# Fitting a minibinder to an S24 family peptidase

The surface our binder covers has two characters: an exposed strand with arginines on and around it, and a largely nonpolar patch where a helix meets a proline-rich loop. It belongs to an S24 family peptidase from Hyphomicrobiales.

Target sequence: MRTDQATLRRWLAEQLEERGHGAKKALADHLGVRSDAITRMINEDPNKENREIRWEEVPKIAAFFRTDPPVALPSLAPQGLKIPLISWVSAGAMQTPEAVHEIEDAEKLDDPGLDPSGEWVALTVVGDSMDRISPPDSIIFVNLRDQRLVANACYVIVDAETGEATYKRWRPSPERWEPVSTNPIHEPIFVRQGRAPRVIGRVRKSVLGM

The minibinder has 63 residues, forming three strands and a helix.

Starting sequence: MSISRDDRYIDVLFRLEDARGRPWIMSYSYPAADFSGFTDDDISAFLEGQREVFQEALREATR

The two are predicted to dock like this:
Amino acid sequence: MRTDQATLRRWLAEQLEERGHGAKKALADHLGVRSDAITRMINEDPNKENREIRWEEVPKIAAFFRTDPPVALPSLAPQGLKIPLISWVSAGAMQTPEAVHEIEDAEKLDDPGLDPSGEWVALTVVGDSMDRISPPDSIIFVNLRDQRLVANACYVIVDAETGEATYKRWRPSPERWEPVSTNPIHEPIFVRQGRAPRVIGRVRKSVLGM
Amino acid sequence: MSISRDDRYIDVLFRLEDARGRPWIMSYSYPAADFSGFTDDDISAFLEGQREVFQEALREATR
């Protein structure tokens, strides 16, 4: 179901009324528009000048009021998930008692915006085999429940020969797990050679703070 | 901002900058069903607005 302008206008009018005096000016300053633009955004009188509420403005308005807009969209308000930051050793051996203990005791990261129905872990990227997407020291967030292979999607996998966890992009035709790197030394892992890695989960978020 | 899509998810990569000029890369996955009935242009516009919200929050948090 798609939201229309009338729905957005009523939502905005309700938020302004709830906020009270000075809300129009404060919102206008937040959006970088004049106060009369806000009045035109909420005006439903067809005989007066109206202003369209643009889609790029909707998240900014929602953030200003700390509320969800009247659209069927992911939450725009922060949702705090506590995500364990684990080692690559634990990622490769998650069923062992040592890894379970480390994960239970791991530092937890707060990350608004992740799908709360997922089962998440985070890892710090080591090395440069994925540096075009996630440079070294990036934090990647992996959904353990999402193991479906999708072209060009990124995953944490376990090499069947070594048992070591690694971060690669999956490609079909030919099926392979490839680096995405500025460094040409890294080589893909080809499935047709009888070495199919075990998928830990799909990487859905990557953050670099440096 | 980079956007890619499959039958389950719309993936977006935001390239942000903190208050000290340091780069931040954030990626999000939105269920494709959340954008049912949206044009590609509407999706892109909404996600650009979301990028700007994250950009401002990042700059404020790192001031």

Every structure and binding outcome here is computed, not measured. Each design mutates the parent sequence, meaning the best binder so far, and is compared with it.

## The strand edge and the nonpolar patch

Problem: The binder's Ser27 hydrogen-bonds to the target's Ser206 backbone, while its Asp42 pairs with target Arg2 and touches Trp55. What happens with glutamine in place of Ser27 and serine in place of Asp42?

Solution: Predicted binding falls sharply, and no reliable pose emerges. Losing either polar contact could be responsible.

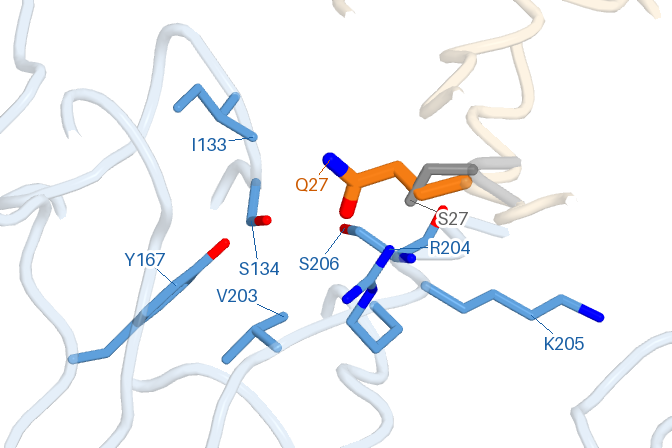
Glutamine (orange) in place of Ser27 (gray), overlaid on the parent pose near target Arg204, Lys205 and Ser206 (blue). Dashes in these pictures mark polar contacts in a single prediction; a bond that most other predictions lack is treated as absent in the text.

Problem: What verdict would you give glutamine in place of Asp34, which touches target Leu73 and Pro74, with leucine in place of Phe46, which touches target Pro59 and Leu73?

Solution: Favourable; predicted binding rises, and this becomes the parent sequence. Gln34 moves to target Ala72, while Leu46 keeps the old contacts and adds target Trp55 and Val58. Fuller nonpolar packing may explain it, though either mutation could contribute.

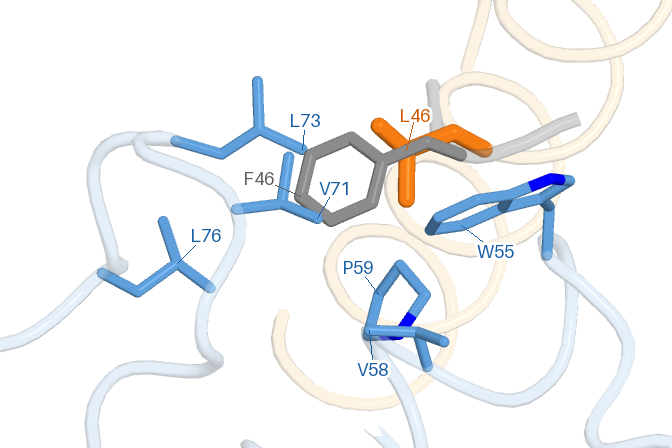
Leucine in place of Phe46, among target Trp55, Val58, Pro59 and Leu73.

Problem: Near that leucine, the binder's Gln50 rests on target Pro59, while its Ser44 has no lasting partner. Is it harmful or helpful to put arginine in place of Ser44, tyrosine in place of Leu46 and leucine in place of Gln50?

Solution: Helpful, by prediction, and all three carry forward. Tyr46 gives up target Trp55 but reaches Pro74 and hydrogen-bonds to its backbone. Leu50 covers target Pro59, Pro74 and Ser75; the arginine stays unengaged. Tyrosine plausibly suits a patch offering both nonpolar side chains and an exposed backbone.

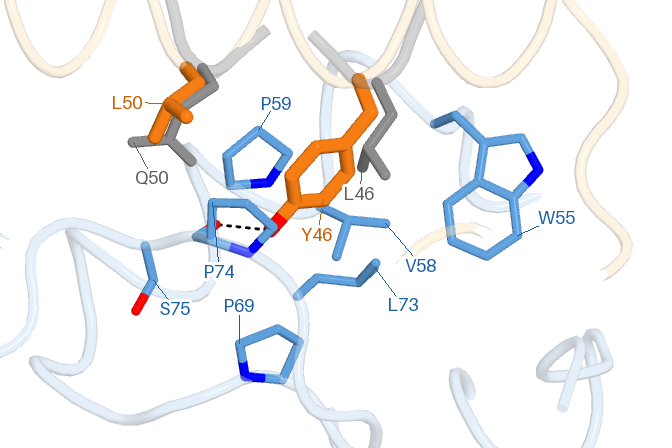
Tyrosine in place of Leu46 and leucine in place of Gln50, beside target Pro59, Pro74 and Ser75.

Problem: Ser27 now pairs backbone to backbone with target Ser206. What happens with lysine in place of Ser27 and phenylalanine in place of Tyr46, the partner of target Pro74?

Solution: Predicted binding drops steeply. Lacking the hydroxyl, Phe46 loses target Pro74, and Lys27 pairs with target Lys205 instead. The missing bond may matter, as may positive charge beside a basic strand.

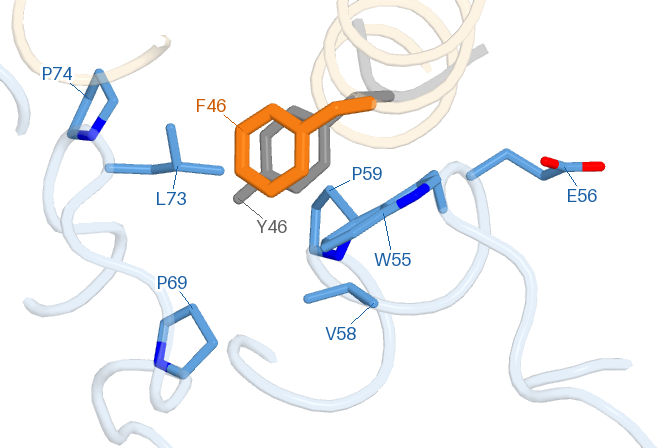
Phenylalanine in place of Tyr46, near target Val58, Pro59, Leu73 and Pro74.

## The target's tail and the interface rim

Problem: How would you judge methionine in place of Trp24, which lies across target Val207, Leu208 and Gly209, with leucine in place of Ala45, which grazes target Trp55 and Glu56?

Solution: Unfavourable; modelled binding goes down. Met24 retains only target Val207, and the leucine gains nothing, so lost packing is a likely cause.

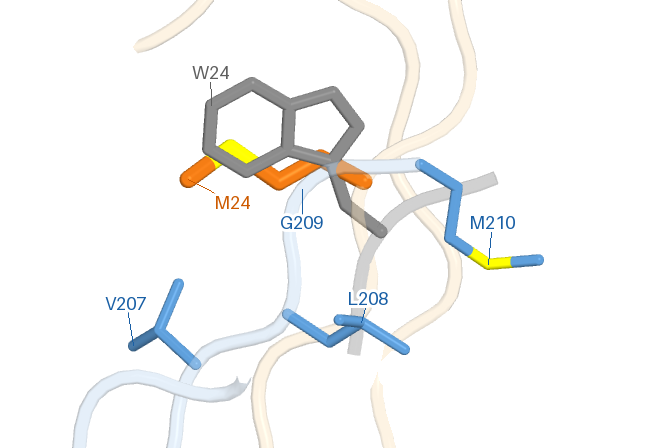
Methionine in place of Trp24, beside target Val207, Leu208 and Gly209.

Problem: The binder's Trp24 and Ser27 line the target's last strand, and its Phe38 touches target Trp55 and Leu73. Is complex formation favoured by arginine in place of Trp24, proline in place of Ser27 and methionine in place of Phe38?

Solution: Predicted formation is about unchanged, and the parent sequence stays. The pose differs, however: Arg24 meets target Ser117 and Glu119, Pro27 meets target Lys82, and Met38 keeps only target Trp55. A similar outcome can hide a different interface.

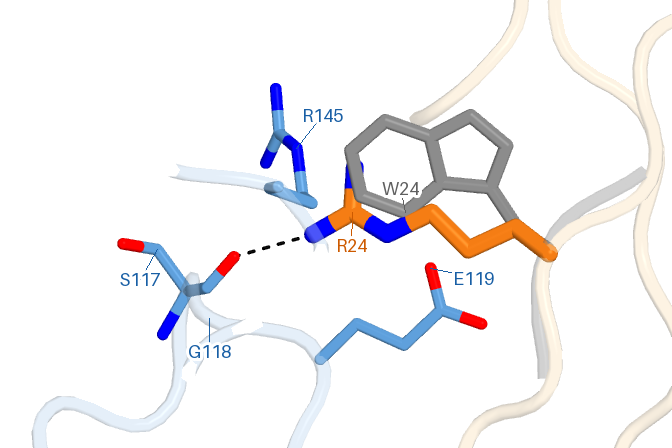
Arginine in place of Trp24, with the parent overlaid, near target Ser117, Glu119 and Arg145.

Problem: The binder's Arg22 touches target Met210, its Tyr30 touches target Pro74, and its Ser36 brushes target Met1. Do glutamine in place of Arg22, phenylalanine in place of Tyr30 and aspartate in place of Ser36 harm or help?

Solution: They harm, the prediction says. Phe30 keeps its contact, but the other two loosen theirs, and binder Trp24 loses target Leu208. Small losses may add up.

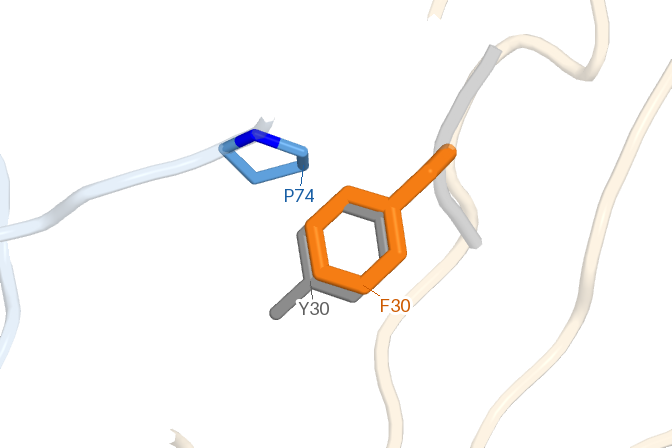
Phenylalanine in place of Tyr30, with the parent overlaid, beside target Pro74.

Problem: The binder's Asp6 skims target Arg202, its Glu52 forms a salt bridge with target Lys60, and its Phe54 touches target Leu76. What follows from tyrosine in place of Asp6, methionine in place of Glu52 and tryptophan in place of Phe54?

Solution: Computed binding decreases. Tyr6 finds no stable partner, Trp54 moves to target Pro112, and Met52 touches the lysine without pairing its charge. That lost bridge may contribute, along with a lost backbone bond at binder Ser27.

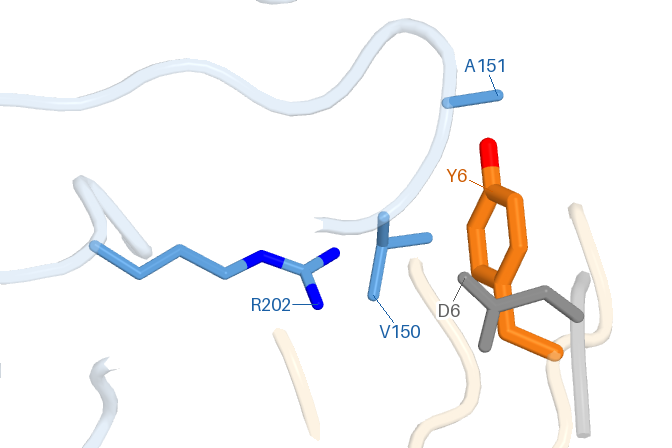
Tyrosine in place of Asp6, near target Val150, Ala151 and Arg202.

Problem: The binder's Ser29 hydrogen-bonds to target Arg204, its Trp24 covers the target's tail, and its Phe54 touches target Leu76. Your verdict on valine in place of Trp24, aspartate in place of Ser29 and glutamine in place of Phe54?

Solution: Favourable; predicted binding improves, giving a new parent sequence. Val24 touches target Lys205 and Val207, Asp29 bridges target Arg148 and Arg204, and Gln54 adds a bond to the target's Pro112 backbone. The pose shifts, pairing binder Pro23, Ile25 and Ser27 with target Leu208, Ser206 and Arg204. Charge matching and valine's preference for strands may both help, but neither is isolated.

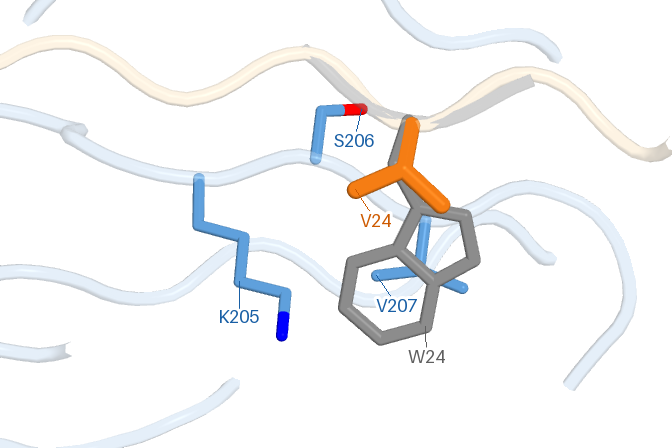
Valine in place of Trp24, with the parent overlaid, beside target Lys205, Ser206 and Val207.

## The helix face

Problem: Is the complex favoured or disfavoured by alanine in place of Ile25, paired with target Ser206, arginine in place of Leu50, on the nonpolar patch, and lysine in place of Glu52, opposite target Lys60?

Solution: Strongly disfavoured in the prediction, with no dependable pose. Burying a charge and setting lysine against lysine are both plausible costs.

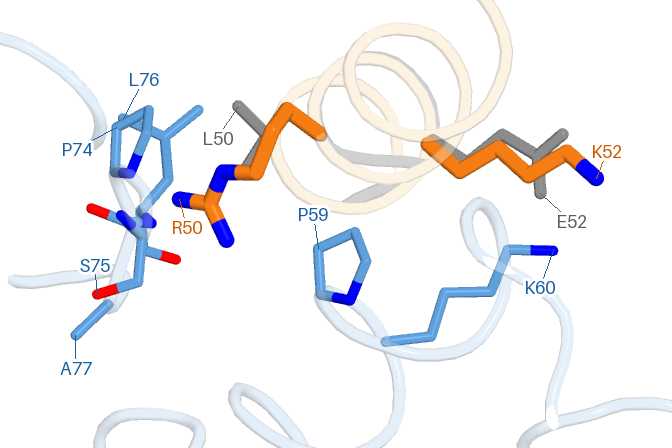
Arginine in place of Leu50 and lysine in place of Glu52, overlaid on the parent pose near target Pro59, Lys60 and Pro74.

Problem: Is asparagine in place of Gly49, which grazes target Glu56, Pro59 and Lys60, harmful or helpful alongside methionine in place of Leu50, between target Pro59 and Pro74?

Solution: Very harmful, as modelled. Asn49 gains a bond to the target's Glu56 backbone, but Met50 trades target Pro74 and Ser75 for Leu76, and binder Tyr46 loses target Val58. Perhaps the added bulk unseats the helix.

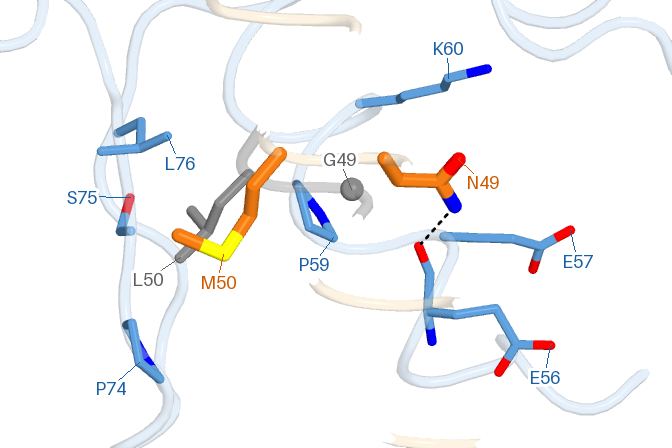
Asparagine in place of Gly49 and methionine in place of Leu50, near target Glu56, Pro59 and Leu76.

## The arginine cluster and the paired strands

Problem: Suppose we put glutamine in place of Tyr9, which leans on target Arg148, and glutamate in place of Ser27, which hydrogen-bonds to target Arg204. What happens?

Solution: Predicted binding stays about level, and the parent sequence stands. Glu27 preserves the backbone pairing and bridges to target Arg202, but binder Gln9 and Asp29 loosen their hold on target Arg148. Gain and loss may cancel.

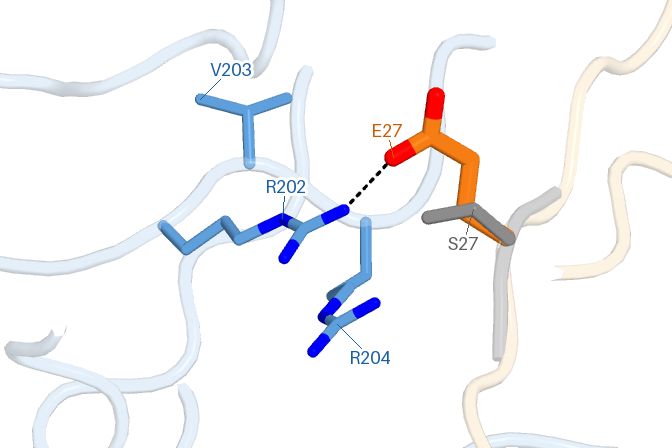
Glutamate in place of Ser27, beside target Arg202, Val203 and Arg204.

Problem: The binder's Ile25 and Ser27 pair with the target strand, and its Tyr30 touches target Pro74. How do you rate valine in place of Ile25, arginine in place of Ser27 and glutamate in place of Tyr30?

Solution: Very unfavourable for predicted binding. Although Glu30 bridges to target Arg204, the strand slips, pairing Val25 with target Leu208 and Arg27 with target Ser206. Repulsion from the target's arginines may drive the slip.

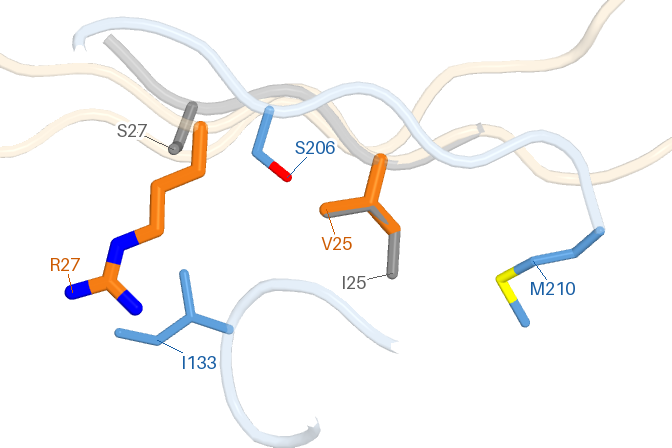
Arginine in place of Ser27 and valine in place of Ile25, with the parent overlaid, near target Ile133, Ser206 and Met210.

Problem: The binder's Asp11 bridges target Arg148, Arg202 and Arg204, its Arg22 brushes the tail, and its Tyr46 fills the nonpolar patch. Is the complex favoured by asparagine in place of Asp11 and glutamate in place of both Arg22 and Tyr46?

Solution: It is predicted to be heavily disfavoured, and no convincing pose appears. Likely costs are removing charge where the target welcomes it and adding charge among nonpolar residues.

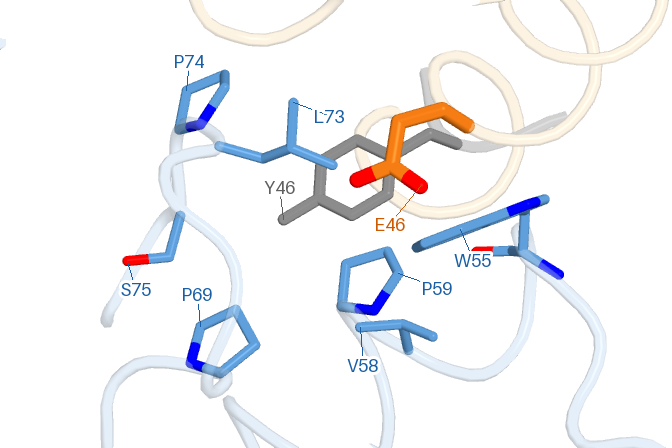
Glutamate in place of Tyr46, overlaid on the parent pose among target Val58, Pro59, Leu73 and Pro74.

Problem: The binder's Ser27 and Asp29 hold target Arg204, and its Tyr28 bonds to the target's Gly113 backbone. Do proline in place of Ser27 and arginine in place of both Tyr28 and Asp29 harm or help?

Solution: They greatly harm predicted binding. The pose moves, Pro27 and Arg28 disengage, and Arg29 lands on target Pro116. Proline's missing backbone hydrogen and the reversed charge probably both count.

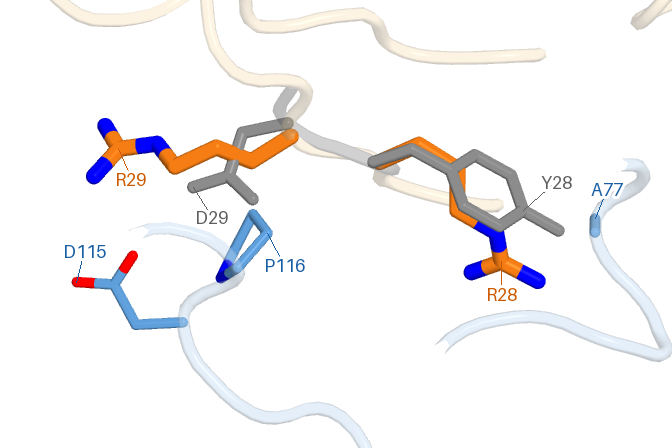
Arginine in place of Tyr28 and Asp29, with the parent overlaid, near target Ala77, Asp115 and Pro116.

Problem: What happens with methionine in place of Ile25 and lysine in place of Ser27, both paired with the target strand, plus aspartate in place of Phe35, which covers target Leu73 and Pro74?

Solution: Expected binding decreases sharply. The strand slips again, bringing Met25 to target Leu208 and Lys27 to target Ser206, while Asp35 leaves the nonpolar patch. Misplaced charge is a plausible cause at both sites.

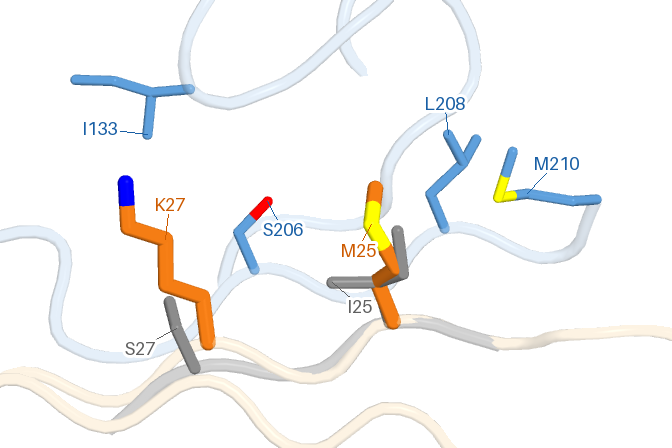
Lysine in place of Ser27 and methionine in place of Ile25, with the parent overlaid, near target Ile133, Ser206 and Leu208.

## The whole interface

The best design, predicted to bind far better than the start, carries Val24, Asp29, Gln34, Arg44, Tyr46, Leu50 and Gln54.

Final sequence: MSISRDDRYIDVLFRLEDARGRPVIMSYDYPAAQFSGFTDDDIRAYLEGLREVQQEALREATR

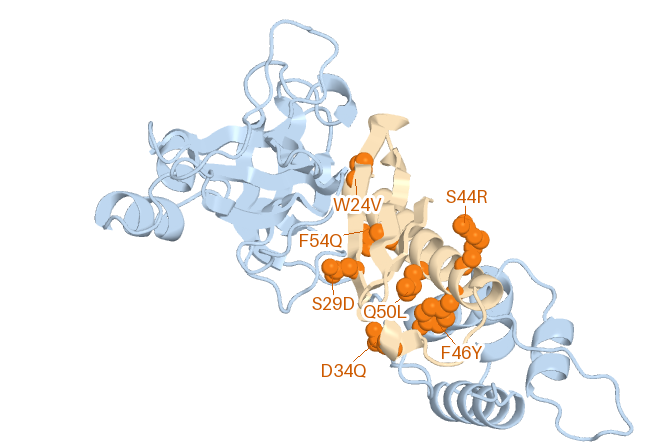
The final complex, with the target pale blue, the binder pale orange and side chains that differ from the start as orange spheres.

What does this target want? Mutations arrive in groups, so individual preferences are inferences. The predictions favour a strand pairing through binder positions 23, 25 and 27, with acidic side chains at 11 and 29 facing the target's arginines. Serine suits position 27, and glutamate appears tolerated.

On the nonpolar patch, they favour aromatic rings at binder positions 35 and 38, leucine at 50, and tyrosine at 46, which both packs and bonds to the target's Pro74 backbone. At the rim, binder Glu52 complements target Lys60, and binder Gln54 reaches the target's Pro112 backbone.

They argue against positive charge at binder positions 27, 29 and 52, charged side chains at 35, 46 and 50, and possibly extra bulk at 49.